Target, a MaoC-like domain-containing protein from Enterobacterales (possibly one domain of it): MTPLHYELSDARRWAAFSGDYNPVHFDERWVRAQGGEGLSVHGMRALLDVKRFISPAEAPSPWLKCTVRLRRPLRCNTTYSLMRDAGRRVAATVAELPAGQPCISCQIMPETVFPTSANASQSTLDSTAFMRLQQAFTPLLPDAQRWHFLDALLFRHLIQDDALLRQEAIAALLPQRINMETLFVRFPVVQTHQEVVFDRGLLANWSPHAPAESLIVETLPALVVGDLRQGAIVRIASRTRYQNHAISNAVTLKIGPTTAQ

Starting design, a 121-residue nanobody numbered sequentially along the chain: QVQLQESGGGLVQAGGSLRLSCAASGRFSSPIIMGWFRQAPGTEREFVAAIFATFEDKYYADSVKGRFTISIDKAKNTVYLQMNSLKPEDTAVYYCAAIITDVSGEPKLYWGQGTQVTVSS

Modelled complex:
Amino acid sequence: MTPLHYELSDARRWAAFSGDYNPVHFDERWVRAQGGEGLSVHGMRALLDVKRFISPAEAPSPWLKCTVRLRRPLRCNTTYSLMRDAGRRVAATVAELPAGQPCISCQIMPETVFPTSANASQSTLDSTAFMRLQQAFTPLLPDAQRWHFLDALLFRHLIQDDALLRQEAIAALLPQRINMETLFVRFPVVQTHQEVVFDRGLLANWSPHAPAESLIVETLPALVVGDLRQGAIVRIASRTRYQNHAISNAVTLKIGPTTAQ
Amino acid sequence: QVQLQESGGGLVQAGGSLRLSCAASGRFSSPIIMGWFRQAPGTEREFVAAIFATFEDKYYADSVKGRFTISIDKAKNTVYLQMNSLKPEDTAVYYCAAIITDVSGEPKLYWGQGTQVTVSS
Repeated sequence: MTPLHYELSDARRWAAFSGDYNPVHFDERWVRAQGGEGLSVHGMRALLDVKRFISPAEAPSPWLKCTVRLRRPLRCNTTYSLMRDAGRRVAATVAELPAGQPCISCQIMPETVFPTSANASQSTLDSTAFMRLQQAFTPLLPDAQRWHFLDALLFRHLIQDDALLRQEAIAALLPQRINMETLFVRFPVVQTHQEVVFDRGLLANWSPHAPAESLIVETLPALVVGDLRQGAIVRIASRTRYQNHAISNAVTLKIGPTTAQ
Repeated sequence: QVQLQESGGGLVQAGGSLRLSCAASGRFSSPIIMGWFRQAPGTEREFVAAIFATFEDKYYADSVKGRFTISIDKAKNTVYLQMNSLKPEDTAVYYCAAIITDVSGEPKLYWGQGTQVTVSS
């Protein structure tokens, strides 16, 4: 059993990388006004440690898939257990101590196909931006593999991509034109699942001297099931290549109607 | 190409039960999400239930909680909807929907043709 414990400084370091300054992670008065008891930990901050914990050094399959289920947010200044699932080195559960309710389930499995789309949009992350993100990431996970950094980079891209909200499937869901910051603050949005598919070559260790490069980041068309009345399920995804090794990150969100605001 | 085929619809008296099935067939890598929607005449299509293939997490519309149960047989790529304590308000065409990764690696949303469920008073 490995203890997990996150403080406000962990939230600041993740926000410096990701740009996610949602008040649920930083503002105790705001949280109490919403009926909460304390600050929530960024899901991706905890997932860095969970994903590192279950990552193999090598794999026989050319592709790997990391599947994540986020059941409950972790609380700041609270200790959780990180434990491997029985008989499985590449699967783990995070649970609150001492009661043991599961908060996160995560596993890595072989995969046969890499996600693609004919209709993906493209953007470029230049090498200067790559270097700044690399520097901001290093203190978050010093013993990272390459896919840990690129996964975090793709997640950052998705949560900042206002153009995703313009796609027909998502625009039809929302009552008005908004940006990502407004979506995450004004709507009840819960990340429920994540899938990361990556080339086994990205199991290689991340080095502070890893070459920077310009990345082409592709954003796949969003898939929407349902409507806000019942809680829409929204799947958004992006992909990139680093030194000819591909990775994709897909995030599943559940989005409800705005809460009386 | 991926196809979704529903079965199990029909006529049933109020308080009765039906079990719907939806099988995914064709060439594909894996299902991600499978679920059910319904549409009564003069209404918009509404969500009923969904299940994630990984971890088998289940979601239900409030109007069916406690009466309907969704399940999946991963070996057969088939989702089931057990509908108990049926009411006349449950009368609708029931559609299977799924997000499935095809053999090229593209995740897509697929819809079935629908199956009629009629609940008589």

Every structure and every change in binding described here is a computer model's prediction; none of it has been measured.

## Round 1: p.Phe55Leu

The starting design is the first incumbent. Its Phe55, in CDR2, lies against the target's Thr67, Val68, Arg69, Ser105 and Gln107. The edit swaps this aromatic ring for a smaller, branched aliphatic side chain.

The modelled interface deteriorates sharply, and the incumbent stays. Leu55 keeps only its contact with the target's Arg69. Leucine is still hydrophobic, so the likely problem is size: it seems too small to cover the patch that phenylalanine covers.

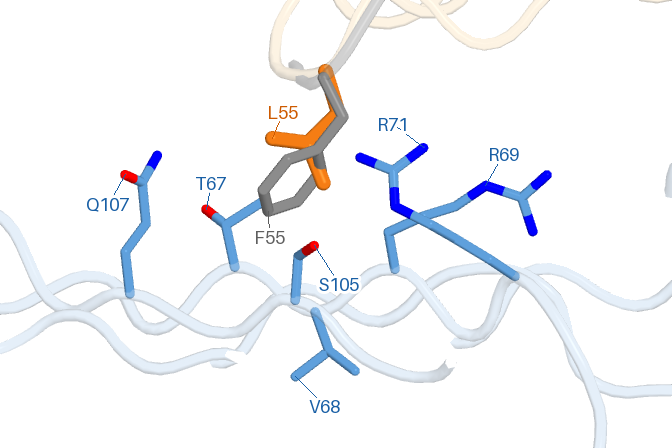
Close-up of p.Phe55Leu, with the old side chain in gray, the new one in orange and the target's Thr67, Val68, Arg69, Arg71, Ser105 and Gln107 in blue. These views use one predicted model apiece and draw its polar contacts as dashes; the description keeps to bonds found in a majority of the models.

## Round 2: p.Leu109Pro

Leu109 sits in CDR3 and makes a hydrophobic contact with the target's Val225. Proline is also nonpolar, but smaller.

The edit comes out behind in the prediction, so the incumbent is unchanged. Pro109 loses Val225 and has only a marginal contact with the target's Leu223. The lost hydrophobic contact probably accounts for at least part of the drop.

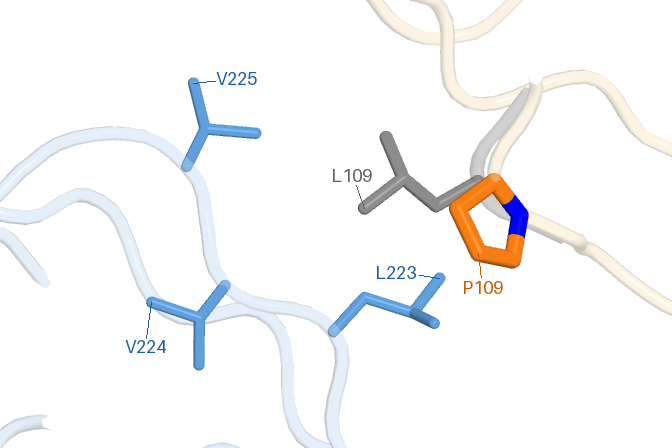
Close-up of p.Leu109Pro beside the target's Leu223, Val224 and Val225.

## Round 3: p.Phe55Arg

Back to position 55, where the incumbent's phenylalanine covers the target's Thr67, Val68, Arg69, Ser105 and Gln107. This edit puts a long, positively charged side chain there.

Predicted affinity falls steeply, and the incumbent holds. The model cannot place Arg55 with any confidence, so there are no new contacts to read. One plausible reason is charge: the target already has Arg69 and Arg71 here, and a third positive group would tend to be repelled.

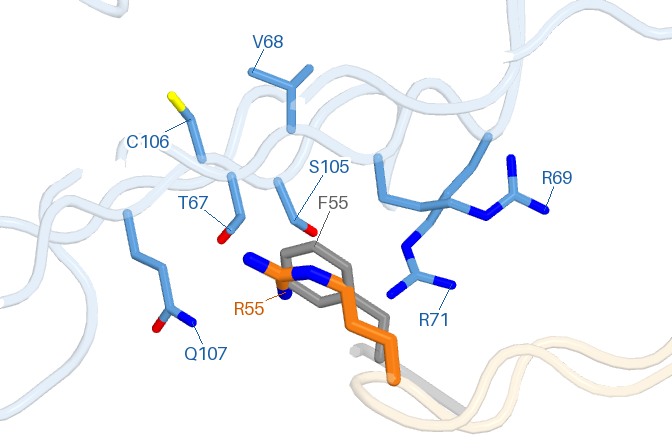
Close-up of p.Phe55Arg with the target's Thr67, Val68, Arg69, Arg71, Ser105, Cys106 and Gln107.

## Round 4: p.Asp57Gly

Asp57, also in CDR2, forms salt bridges with the target's Arg69 and Arg71, and a hydrogen bond to its His193. Glycine removes the side chain altogether.

The modelled interface gets worse, and the edit is dropped. Gly57 has only faint contact with the target's Arg69 and His193, while the binder's Phe55 picks up a contact with Cys106. That gain does not make up the difference, presumably because two arginines have lost their negatively charged partner.

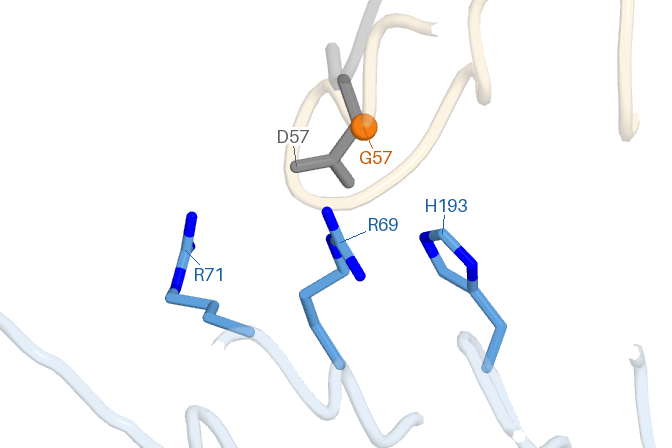
Close-up of p.Asp57Gly with the target's Arg69, Arg71 and His193.

## Round 5: p.Phe55Trp/p.Asp57Leu/p.Gly105Val

Three edits arrive together. Phe55 and Asp57 have the roles already described. Gly105, in CDR3, makes a backbone-to-backbone hydrogen bond with the target's Thr116.

The combination lands far behind in the prediction, leaving the incumbent in place. None of the three new residues gets a confident placement. Losing the charge of Asp57 is a likely contributor, given round 4, but the trial cannot divide the blame, and it does not show how tryptophan would fare alone at position 55.

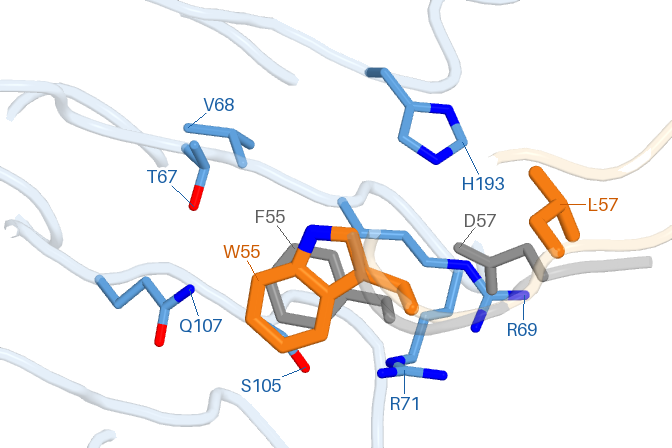
Close-up of p.Phe55Trp and p.Asp57Leu with the target's Thr67, Val68, Arg69, Arg71, Ser105, Gln107 and His193.

## Round 6: p.Ser104Gln

Ser104, in CDR3, has only slight contact with the target's Val113, Phe114 and Thr116. Glutamine keeps the position polar and makes it longer.

The prediction hardly moves, and the incumbent is kept. Gln104 grazes the target's Phe114 and Thr116 and loses Val113. A weak set of contacts has been traded for another, which fits the flat result.

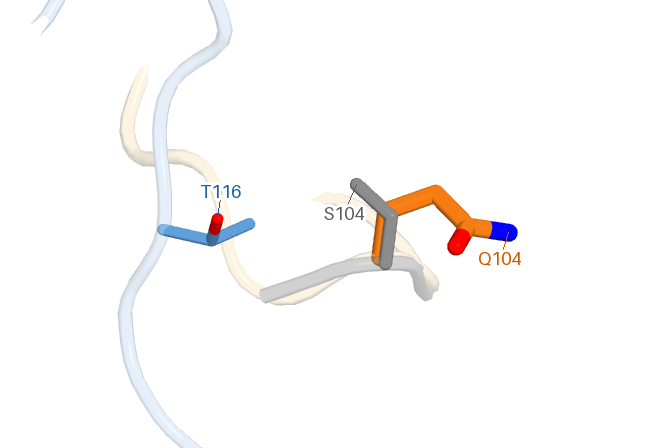
Close-up of p.Ser104Gln near the target's Thr116.

## Round 7: p.Ser30Tyr/p.Ile32Leu/p.Phe55Leu

Two CDR1 edits join the leucine from round 1. Ser30 lies at the edge of the target's Lys65, and Ile32 makes light contact with its Glu195 and Arg235. Phe55 still covers its usual patch.

Predicted affinity drops a long way, so nothing carries forward. The model places none of the three new side chains confidently. Since p.Phe55Leu alone also fell heavily, it probably matters here too; the effects of the CDR1 edits remain unknown.

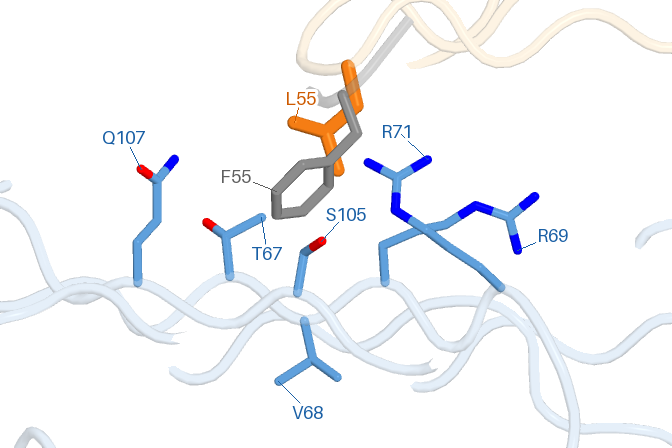
Close-up of p.Phe55Leu, from the triple edit, with the target's Thr67, Val68, Arg69, Arg71, Ser105 and Gln107.

## Round 8: p.Phe52Thr

Phe52 is another CDR2 aromatic, in contact with the target's His193, Ile233 and Thr252. Threonine is much smaller and more polar.

The modelled interface deteriorates badly, and the incumbent survives. Thr52 touches only the target's His193. Neighbors partly compensate: binder Ile33 and Tyr59 now reach Ile233, and Ile32 reaches Arg235. Glu106, however, loses its hydrogen bond to the target's Ser117. The loss of a large hydrophobic surface is the likeliest cause.

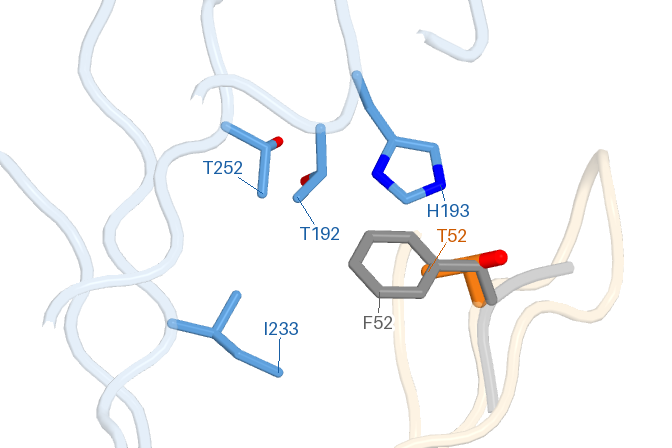
Close-up of p.Phe52Thr with the target's Thr192, His193, Ile233 and Thr252.

## Round 9: p.Phe55His/p.Gly105Ala/p.Glu106Ser

This set pairs a change at position 55 with two in CDR3. Gly105 has its backbone hydrogen bond with the target's Thr116; Glu106 touches Thr116 and Ser117 and hydrogen-bonds to Ser117.

The triple edit comes out far behind, and the incumbent remains. No confident placement emerges for His55, Ala105 or Ser106. Histidine is aromatic but smaller and more polar than phenylalanine, which may hurt, though the three effects cannot be separated.

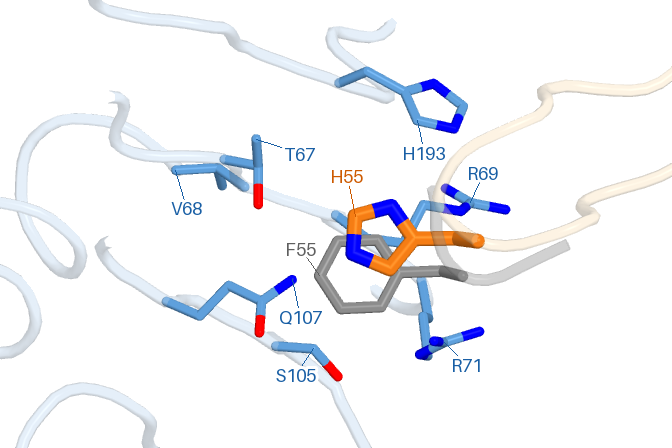
Close-up of p.Phe55His with the target's Thr67, Val68, Arg69, Arg71, Ser105, Gln107 and His193.

## Round 10: p.Phe52Trp

Position 52 returns, this time exchanging one large aromatic for a larger one. Phe52 touches the target's His193, Ile233 and Thr252.

The two designs are predicted to be about equal, so the incumbent is retained. Trp52 keeps His193 and Ile233, adds a hydrogen bond to His193 and gives up Thr252. Elsewhere, Asp57 loses its salt bridge with the target's Arg71, and binder Glu44 comes near the target's Asp227, a like charge. These gains and losses may roughly cancel.

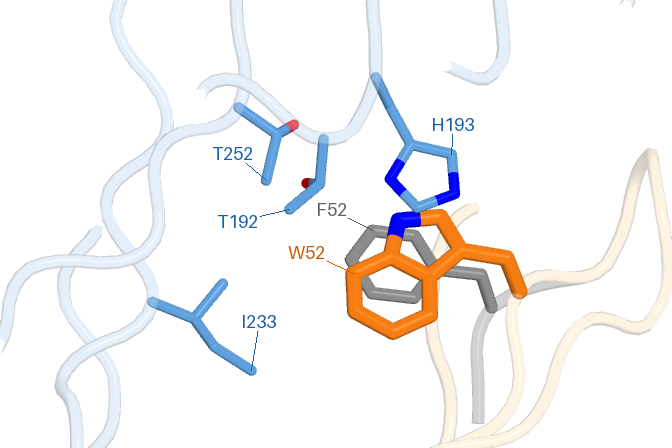
Close-up of p.Phe52Trp with the target's Thr192, His193, Ile233 and Thr252.

## Round 11: p.Ser29His

Ser29, in CDR1, makes only glancing contact with the target's Thr112 and Val113. Histidine is larger and can still hydrogen-bond.

Predicted affinity rises, and the design with His29 becomes the incumbent. His29 hydrogen-bonds to the target's Glu111 and Thr112 and rests against Val113. Framework residue Phe47 loses its contact with Gln230. The extra size and polar reach of histidine probably suit this loop.

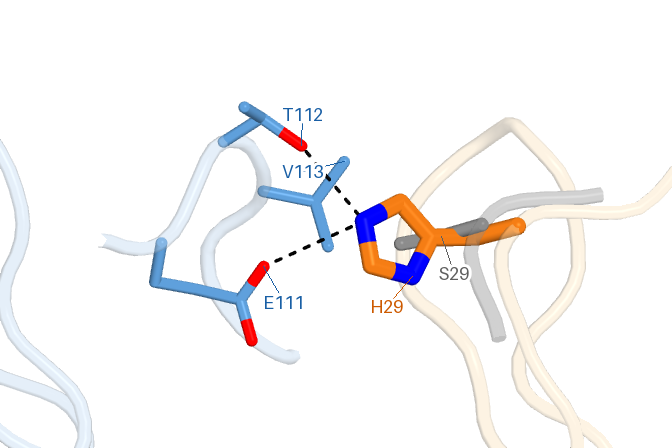
Close-up of p.Ser29His with the target's Glu111, Thr112 and Val113.

## Round 12: p.Pro107Ala

On top of His29, this edit trims Pro107, a CDR3 residue in contact with the target's Arg235, down to alanine.

The modelled interface improves, and Ala107 joins His29 in the incumbent. Yet Ala107 has only slight contact with the target's Leu223 and Arg235. The contacts do not explain the gain.

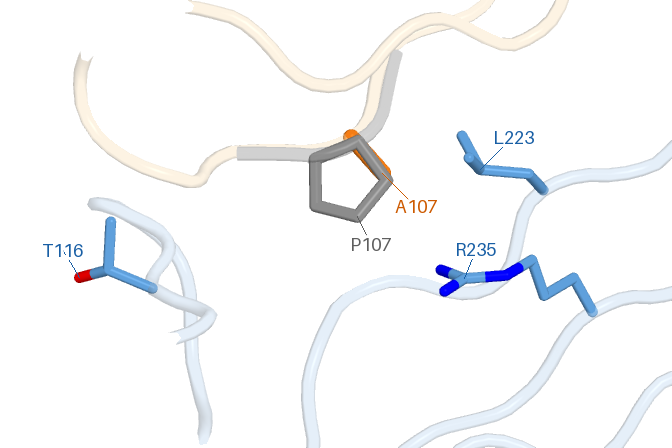
Close-up of p.Pro107Ala with the target's Thr116, Leu223 and Arg235.

## Round 13: p.Glu106Tyr

Glu106 touches the target's Thr116 and Ser117 and hydrogen-bonds to Ser117. Tyrosine trades its negative charge for a bulky aromatic ring.

The edit falls behind in the prediction, and the incumbent stands. Tyr106 still contacts both target residues but lacks the hydrogen bond to Ser117, a likely reason for the decline.

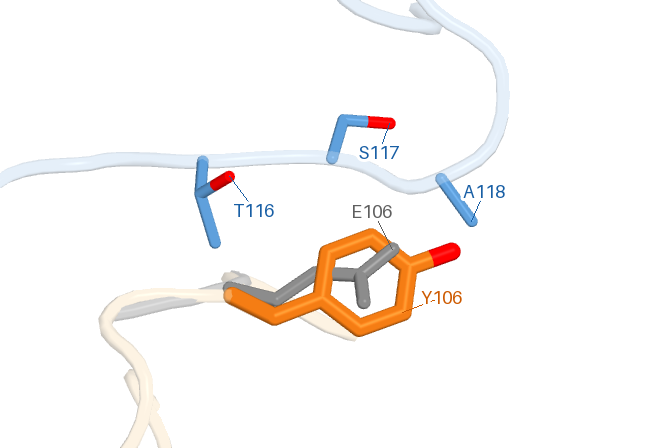
Close-up of p.Glu106Tyr with the target's Thr116, Ser117 and Ala118.

## Round 14: p.Phe28Pro/p.Ile33Leu/p.Thr101Val

Two CDR1 edits come with one in CDR3. Phe28 and Thr101 have no steady contact with the target, and Ile33 only brushes its Ile233.

The trio comes out ahead, and all three edits are carried forward. Leu33 lightly touches the target's Val225 and Ile233, Val101 lightly touches Val113, and Pro28 touches nothing steadily. Nearby, Ile32 now sits against the target's Glu195 and Arg235, and the backbone of Phe47 hydrogen-bonds to Gln230. Against that, His29 loses its hydrogen bond to Thr112, Tyr59 its contact with Lys254, and Glu106 its contact with Thr116. The better-seated Ile32 may help, but credit cannot be assigned to any single edit.

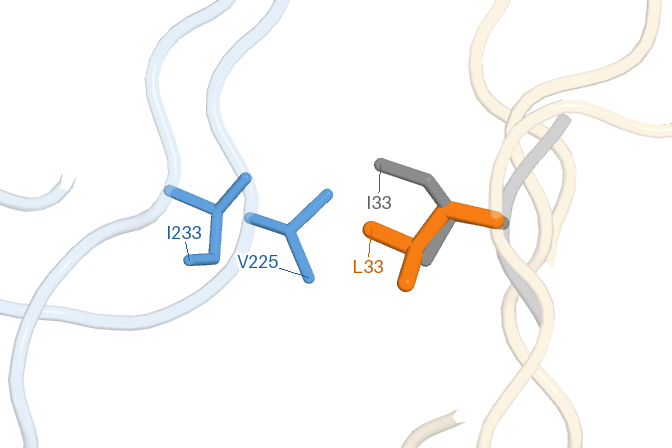
Close-up of p.Ile33Leu with the target's Val225 and Ile233.

## The overall best

The best design is the one from round 14, carrying p.Phe28Pro/p.Ser29His/p.Ile33Leu/p.Thr101Val/p.Pro107Ala. It is predicted to be far better than the starting design.

Final design: QVQLQESGGGLVQAGGSLRLSCAASGRPHSPILMGWFRQAPGTEREFVAAIFATFEDKYYADSVKGRFTISIDKAKNTVYLQMNSLKPEDTAVYYCAAIIVDVSGEAKLYWGQGTQVTVSS

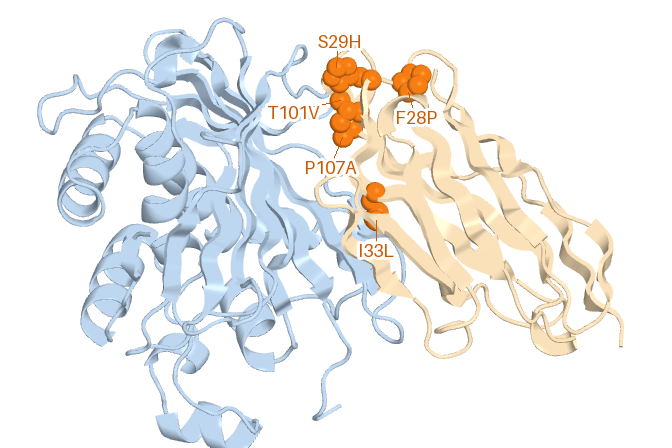
The whole final complex, with the target in pale blue, the binder in pale orange and the side chains that differ from the start as orange spheres.

## What this target wants from a binder

The predictions favor a CDR2 with two large aromatics and a negative charge. Position 55 wants phenylalanine, set against the target's Thr67 to Arg69 and Ser105 to Gln107. Leucine and arginine each cost a great deal there; tryptophan and histidine were tried only alongside other edits, so their verdict is less certain. Position 52 accepts phenylalanine or tryptophan, but not the small threonine. Position 57 wants aspartate, facing the target's Arg69 and Arg71.

In CDR3, the predictions favor leucine over proline at 109, against Val225, and glutamate over tyrosine at 106, near Ser117. Gly105 offers a backbone hydrogen bond to Thr116, but its replacements were never tested alone. Position 104 tolerates serine or glutamine, and alanine is preferred to proline at 107 for reasons the contacts leave open.

In CDR1, histidine at 29 is favored beside Glu111 and Val113. The changes at 28, 33 and 101 are favored only as a set.

Above all, avoid shrinking the CDR2 aromatics, adding positive charge beside the target's arginines, or removing the aspartate that pairs with them.